# Mutating a minibinder against a bacterial peptidyl-prolyl cis-trans isomerase

Target sequence: MVVPTTPAPTSMEVADLIKGTGTVLKTGDKFTAQYVLADYASHNDLQSSWSQGGFSATLSTGNLIAGWVKGLPGMKVGGRRELIIPPSLAYGAAGQSGIPGNDTLVFIVDLLKIG

Starting binder: QDYLSPDTLKEILEEMIKYNPKESYKEIRKMFTKLIKEISKDPKIRKKYYEVAEEVLKKYMPDEYKKSQ

Backbone model:
């Protein structure tokens, strides 16, 4: 991959690629989504939920990275949101299996259900 | 409850096939069923979602779909 021309942002960036309809996702809600995770610098896909038939969770701290908890509120069903999440709101200096430390992450999240 | 539109569901199901190009028809069908059950509790909505799934399977995996009938 050619070296990126845009440096990684220092704070999280959020963009709605497709607007959803109806009820607004709020912190504390249960939800179902699809997502793709890519590395910002390399643009390589790292993970996705497509092989699992979706991803369900509660939008709260604990099992979700801070970037999701801060970045997903306001979505509506059928919406697609891009999150560019600095490592401080993701896996930090430690990283995770398949995700190097100090990595800026790009998520594309499709909200499929609230509740 | 707010429900995903049939057109948006169709796009999601097409993406699932695209991101699993070596997966068998049987496994793709399981993934579709699992997702549809998770996102639809109303029987009328679920029926519509299964119809969308059949359309996607016919379009993208036509030989395997026909053999499964």
């Amino acid at each position: 991959m050619v070296v990126p021309t845009t440096p990684a942002p220092t704070s999280m960036e959020v963009a709605d690629l497709i607007k959803g309809t109806g009820t607004v996702l709020k912190t504390g809600d249960k939800f179902t989504a699809q997502y793709v995770l890519a590395d910002y610098a390399s643009h390589n896909d790292l993970q996705s939920s497509w092989s699992q038939g979706g991803f369900s969770a509660t939008l709260s701290t604990g099992n979700l990275i801070a970037g999701w908890v801060k970045g997903l509120p306001g979505m509506k069903v059928g919406g697609r949101r891009e999150l560019i999440i600095p490592p401080s709101l993701a896996y930090g200096a430690a990283g995770q299996s398949g995700i190097p430390g100090n990595d800026t992450l790009v998520f594309i999240v499709d909200l499929l259900k609230i509740g | 409850q707010d429900y995903l539109s049939p057109d948006t569901l169709k796009e999601i199901l097409e993406e699932m096939i695209k991101y699993n190009p070596k997966e068998s028809y049987k496994e793709i069908r399981k993934m579709f069923t699992k997702l549809i059950k998770e996102i639809s509790k109303d029987p009328k909505i679920r029926k519509k979602y299964y119809e969308v799934a059949e359309e996607v399977l016919k379009k993208y995996m036509p030989d395997e779909y026909k053999k499964s009938q």

All structures and binding outcomes described here are computed predictions, not measurements.

## Trial 1: M16F

Problem: What happens when Met16, in the binder's first helix, becomes phenylalanine?

Solution: Computed binding is about level, so the starting design remains the incumbent, the best so far. Either side chain rests against the target's Trp50. Elsewhere, binder Ile39 gains target Leu112, while binder Ile12 loses Asp110 and Leu112, and binder Asn20 loses Ser51. The aromatic ring seems tolerated but brings no net advantage.

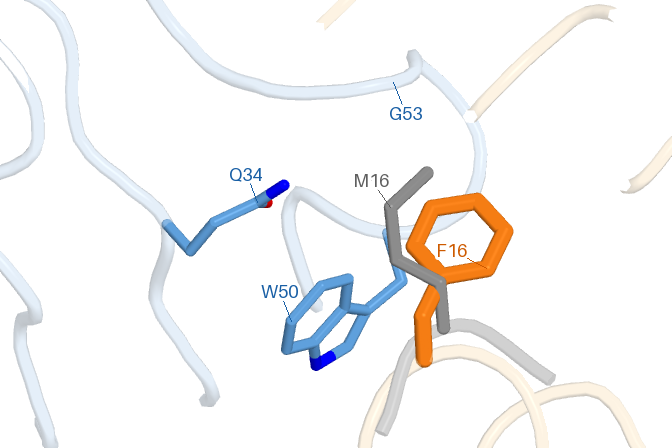
M16F near target Gln34, Trp50 and Gly53, with the old side chain gray, the new one orange and the target's residues blue. In every panel, a dashed line is a polar contact in that particular model; the text follows the consensus of the predictions, so the two can differ.

## Trial 2: L4M

Problem: How does methionine fare in place of Leu4, in the binder's N-terminal loop?

Solution: Computed binding goes down sharply, and the mutation is dropped. Leu4 nestles against the target's Val77 and Leu112, whereas the variant cannot be placed reliably. Methionine is also hydrophobic, so leucine's compact, branched shape may be what matters.

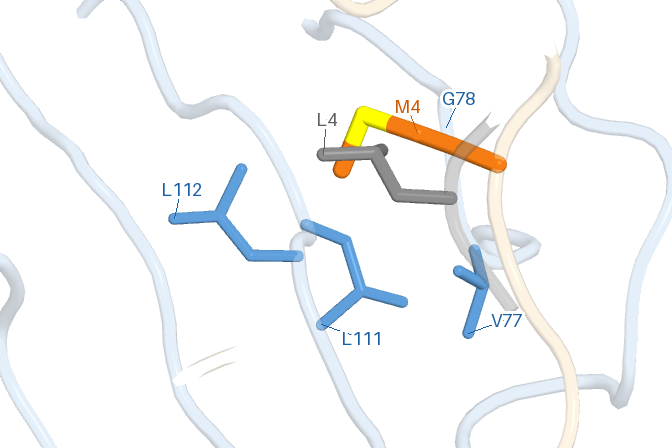
L4M beside target Val77, Gly78, Leu111 and Leu112.

## Trial 3: L4F

Problem: What does phenylalanine do at the same position?

Solution: It sends computed binding far down, so Leu4 stays. Again the binder has no dependable placement. Neither a flexible chain nor a broad ring replaces leucine against target Val77 and Leu112, which suggests that this spot demands a close fit as well as a nonpolar group.

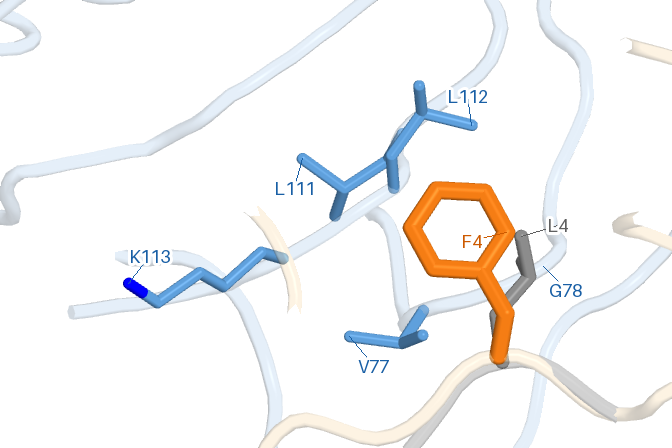
L4F overlaid on the incumbent's pose, near target Val77, Leu112 and Lys113.

## Trial 4: D2L

Problem: What follows if the binder's loop residue Asp2 becomes leucine?

Solution: Computed binding goes down steeply, and Asp2 is retained. Aspartate lies against the target's Gly22, Thr23 and Val77, and hydrogen-bonds to both the backbone and the side chain of Thr23. Leucine's side chain cannot form such bonds, which may be why the variant's position on the target is uncertain.

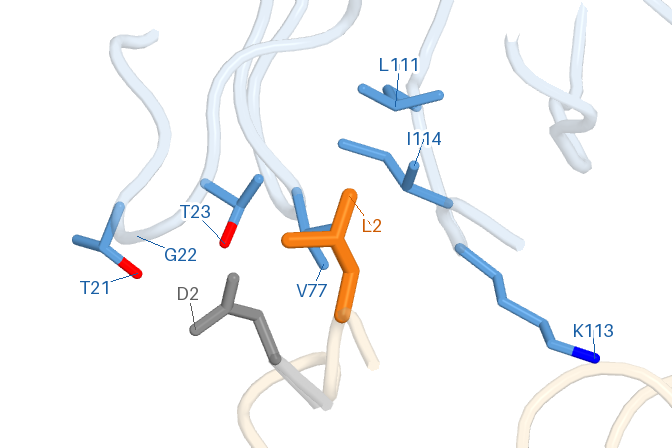
D2L overlaid on the incumbent's pose, near target Gly22, Thr23 and Val77.

## Trial 5: Q1S

Problem: What is the effect of serine in place of the binder's first residue, Gln1?

Solution: Computed binding goes down, and the incumbent stands. Gln1 hydrogen-bonds to the backbone of target Ile114, while serine holds no lasting contact, perhaps because it is too short. Binder Ile39 also loses target Thr32, and binder Lys41 no longer sits near the like-charged target Lys113.

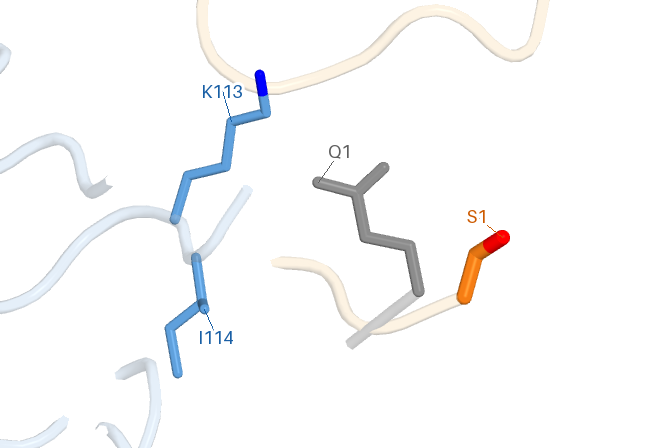
Q1S next to target Lys113 and Ile114.

## Trial 6: I39M

Problem: How does the design respond when Ile39, in the binder's second helix, becomes methionine?

Solution: With methionine, computed binding goes down, so isoleucine stays. Ile39 leans on the target's Thr32 and Lys113, and the variant's binding arrangement is unclear. A stiff, branched side chain probably fits this strand surface better than a more mobile one.

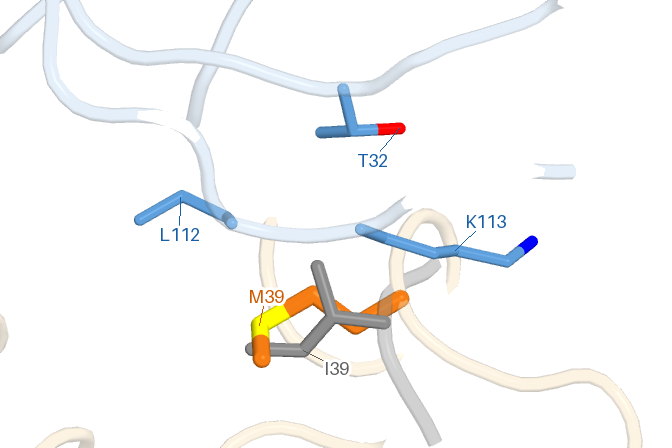
I39M with target Thr32, Leu112 and Lys113.

## Trial 7: L35G

Problem: What happens when glycine replaces Leu35 in the binder's second helix?

Solution: Computed binding goes down heavily, and the mutation is discarded. Leu35 covers the target's Gly53 and Leu112; without it, no trustworthy complex emerges. Glycine removes the nonpolar side chain and also tends to destabilize helices, so either effect could contribute.

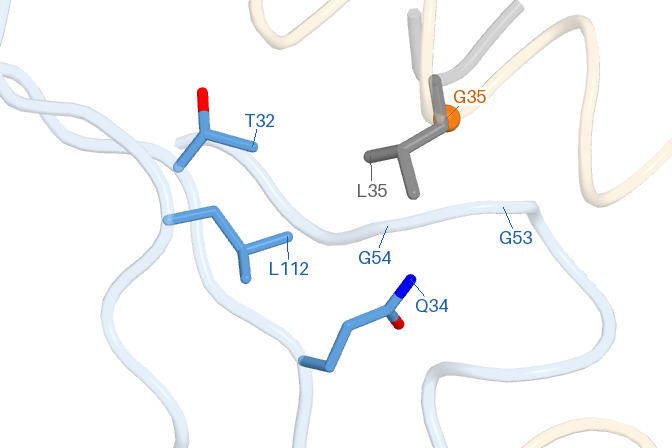
L35G among target Thr32, Gln34, Gly53 and Leu112.

## Trial 8: E23L

Problem: What comes of turning Glu23, in a binder loop, into leucine?

Solution: Computed binding goes up, and E23L joins the incumbent. Neither residue touches the target consistently, and the only contact change is that binder Asp2 loses target Val77. The contacts do not explain the gain, though an effect on the binder's own loop is possible.

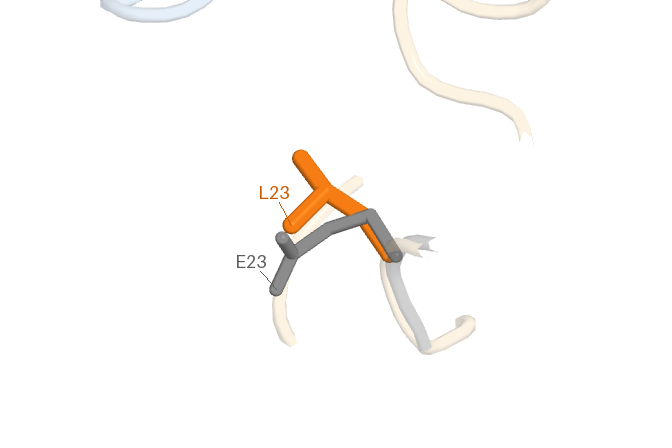
E23L, with no target residue close enough to be drawn.

## Trial 9: A53M

Problem: How does methionine perform in place of Ala53, in the binder's third helix?

Solution: Computed binding goes down a long way, so Ala53 remains. Neither side chain has a steady hold on the target. Elsewhere, binder Glu38 gains a hydrogen bond to target Thr32, and binder Glu15 approaches the like-charged target Asp110. That repulsion might contribute, or the larger side chain might crowd the binder's helices, but the contacts leave the cause open.

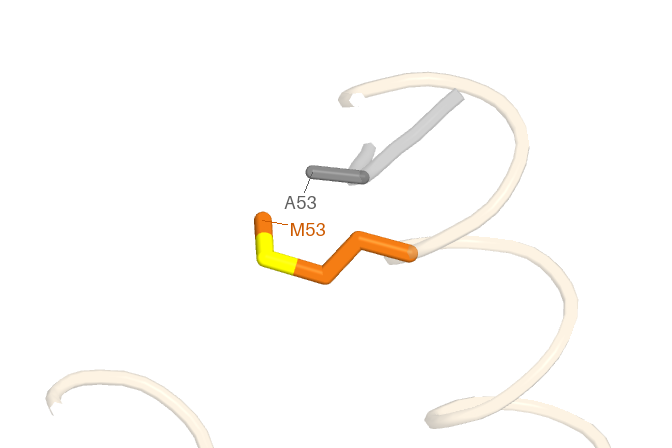
A53M, with no target residue near enough to show.

## Trial 10: Y19M

Problem: What happens when Tyr19, in the binder's first helix, becomes methionine?

Solution: Computed binding goes up, and the new incumbent carries both E23L and Y19M. Tyrosine and methionine each lie against the target's Trp50, so the partner is unchanged. Methionine's flexible, sulfur-containing chain may settle against the indole more comfortably than a rigid ring does.

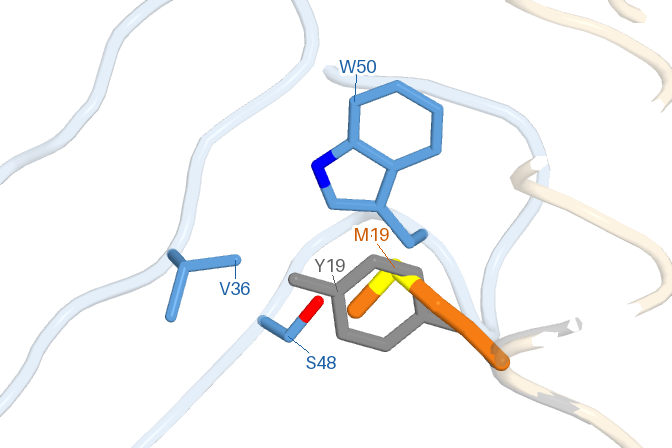
Y19M near target Val36, Ser48 and Trp50.

## Trial 11: M31S

Problem: What is the result of serine at Met31, in the binder's second helix?

Solution: The result is a large drop in computed binding, and Met31 stays. Methionine stretches across the target's Ser51, Gln52 and Gly53, whereas serine offers only a hydrogen bond to the Ser51 backbone. Binder Asn20 loses its bond to the target's Trp50 backbone, binder Glu15 nears target Asp110, and the backbone of binder Glu38 bonds to target Lys113. The new bonds apparently cannot replace broad coverage of this loop.

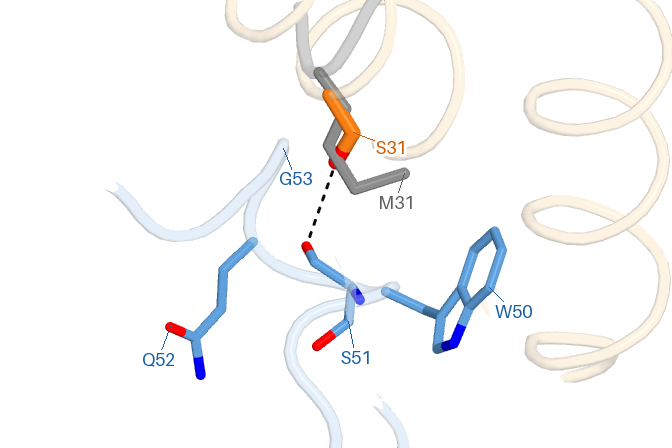
M31S against target Trp50, Ser51, Gln52 and Gly53.

## Trial 12: N20L

Problem: How does leucine compare with Asn20, just after the binder's first helix?

Solution: Computed binding goes down markedly, leaving the incumbent in place. Asn20 hydrogen-bonds to the backbone of target Trp50 and touches Ser51; leucine merely rests on Trp50. Binder Met31 also loses target Gln52, while binder Ile39 gains Leu112. The target's backbone here probably needs a polar partner, even beside a hydrophobic ring.

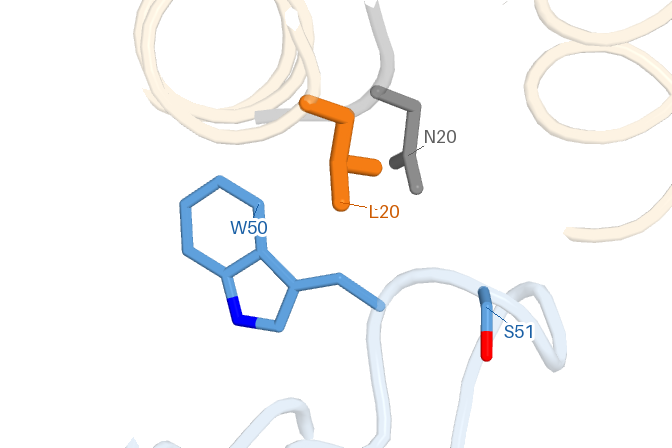
N20L beside target Trp50 and Ser51.

## Trial 13: M19E

Problem: What does glutamate do in place of the binder's Met19?

Solution: Computed binding goes down drastically, and methionine is kept. Met19 lies on the target's Trp50, while the glutamate variant finds no convincing position. Tyrosine and methionine both supply nonpolar surface here, so the likely difficulty is pulling a charged carboxylate out of water to sit against the ring.

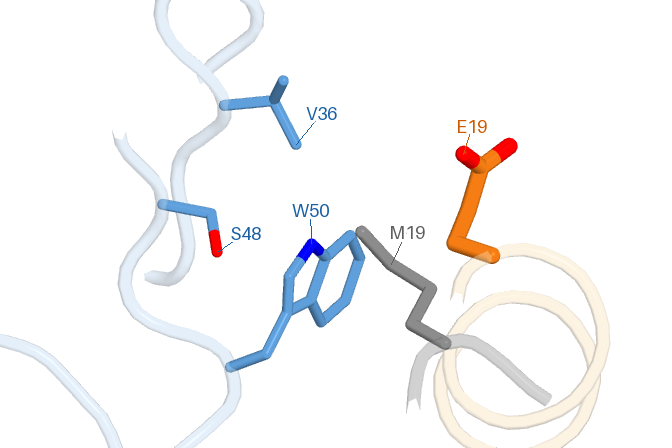
M19E near target Val36, Ser48 and Trp50.

## Trial 14: E38R

Problem: What follows when Glu38, in the binder's second helix, becomes arginine?

Solution: Computed binding goes far down, so Glu38 remains. Glutamate touches target Thr32 and hydrogen-bonds to Ser56. Arginine keeps these contacts, reaches Gly54, and bonds to the backbones of Gln52 and Gly53.

The rest of the interface shifts, however. Binder Asn20 loses target Trp50 and Ser51, binder Met31 trades Gln52 for Trp50, binder Ile39 gains Leu112, and binder Glu15 approaches Asp110. Arginine's local gains may come at the expense of a better fit elsewhere.

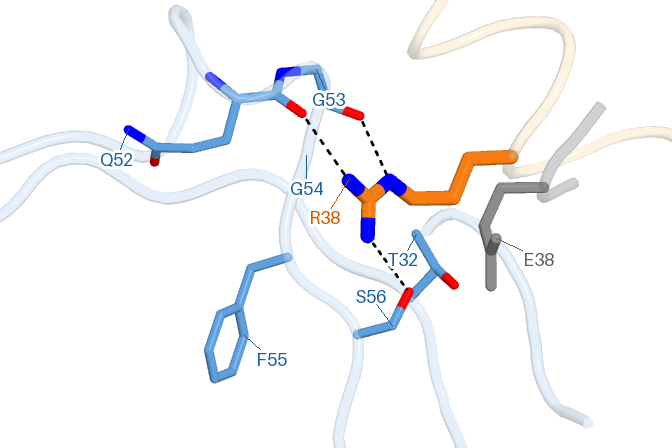
E38R with target Thr32, Gln52, Gly53, Gly54 and Ser56.

## Trial 15: K41D

Problem: What happens when Lys41, in the loop after the binder's second helix, becomes aspartate?

Solution: Computed binding goes up, and K41D is carried forward with E23L and Y19M. Lys41 lies against the target's Lys113, putting positive charge beside positive charge, whereas Asp41 forms a salt bridge with it. Binder Tyr3 also gains target Lys113 and binder Ile39 gains Leu112, though binder Glu38 loses Thr32. Turning repulsion into attraction is the likeliest reason for the gain.

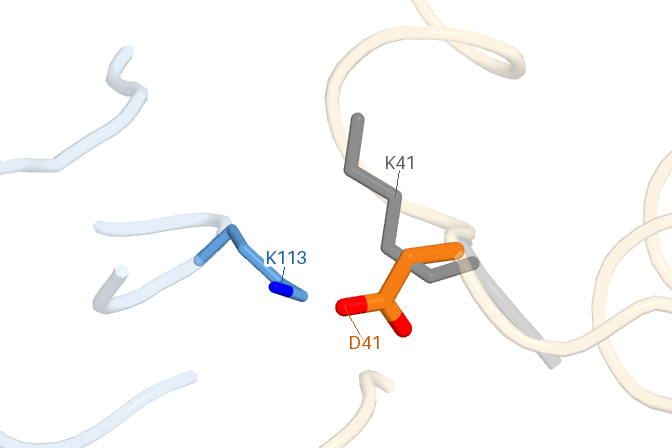
K41D facing target Lys113.

## Trial 16: K22N

Problem: What is the effect of asparagine at the binder's loop residue Lys22?

Solution: Computed binding is essentially unchanged, and the incumbent keeps Lys22. Neither side chain makes regular contact with the target, which fits a position that has little say at the interface.

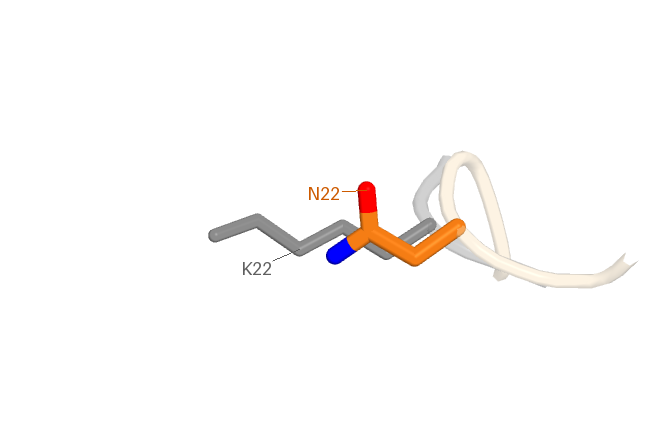
K22N, with no target residue within drawing range.

## The final design

The best design overall combines Y19M, E23L and K41D. Its computed binding is far above that of the start, and its interface is predicted with confidence.

Final binder: QDYLSPDTLKEILEEMIKMNPKLSYKEIRKMFTKLIKEISDDPKIRKKYYEVAEEVLKKYMPDEYKKSQ

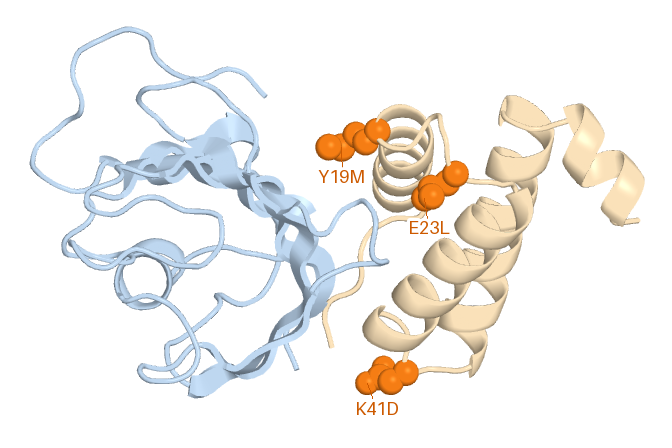
The whole final complex, with the target pale blue, the binder pale orange and the side chains that differ from the start as orange spheres.

## What this target wants from a binder

The predictions favor nonpolar cover for the target's Trp50, which meets binder Ile12, Glu15, Met16 and Met19. Methionine is the best residue tried at 19, and glutamate there is strongly disfavored; position 16 accepts methionine or phenylalanine. Alongside, Met31 supplies the length to span target Ser51 to Gly53.

Around target Val77, Leu112 and Thr32, they favor branched hydrophobic side chains: binder Leu4, Leu35 and Ile39. Avoid methionine or phenylalanine at 4, glycine at 35 and methionine at 39.

Polar partners are favored at the edges. Binder Asp2 bonds to target Thr23 and Asn20 to the Trp50 backbone, and leucine suits neither position. Lys34, never mutated, bonds to the backbones of target Gln52 and Gly53. Glutamine is preferred to serine at 1, and glutamate to arginine at 38, despite arginine's extra hydrogen bonds. Opposite target Lys113, position 41 does better with a negative charge than a positive one.

Away from the interface, the predictions favor leucine at binder position 23 and alanine over methionine at 53, for reasons the contacts do not reveal.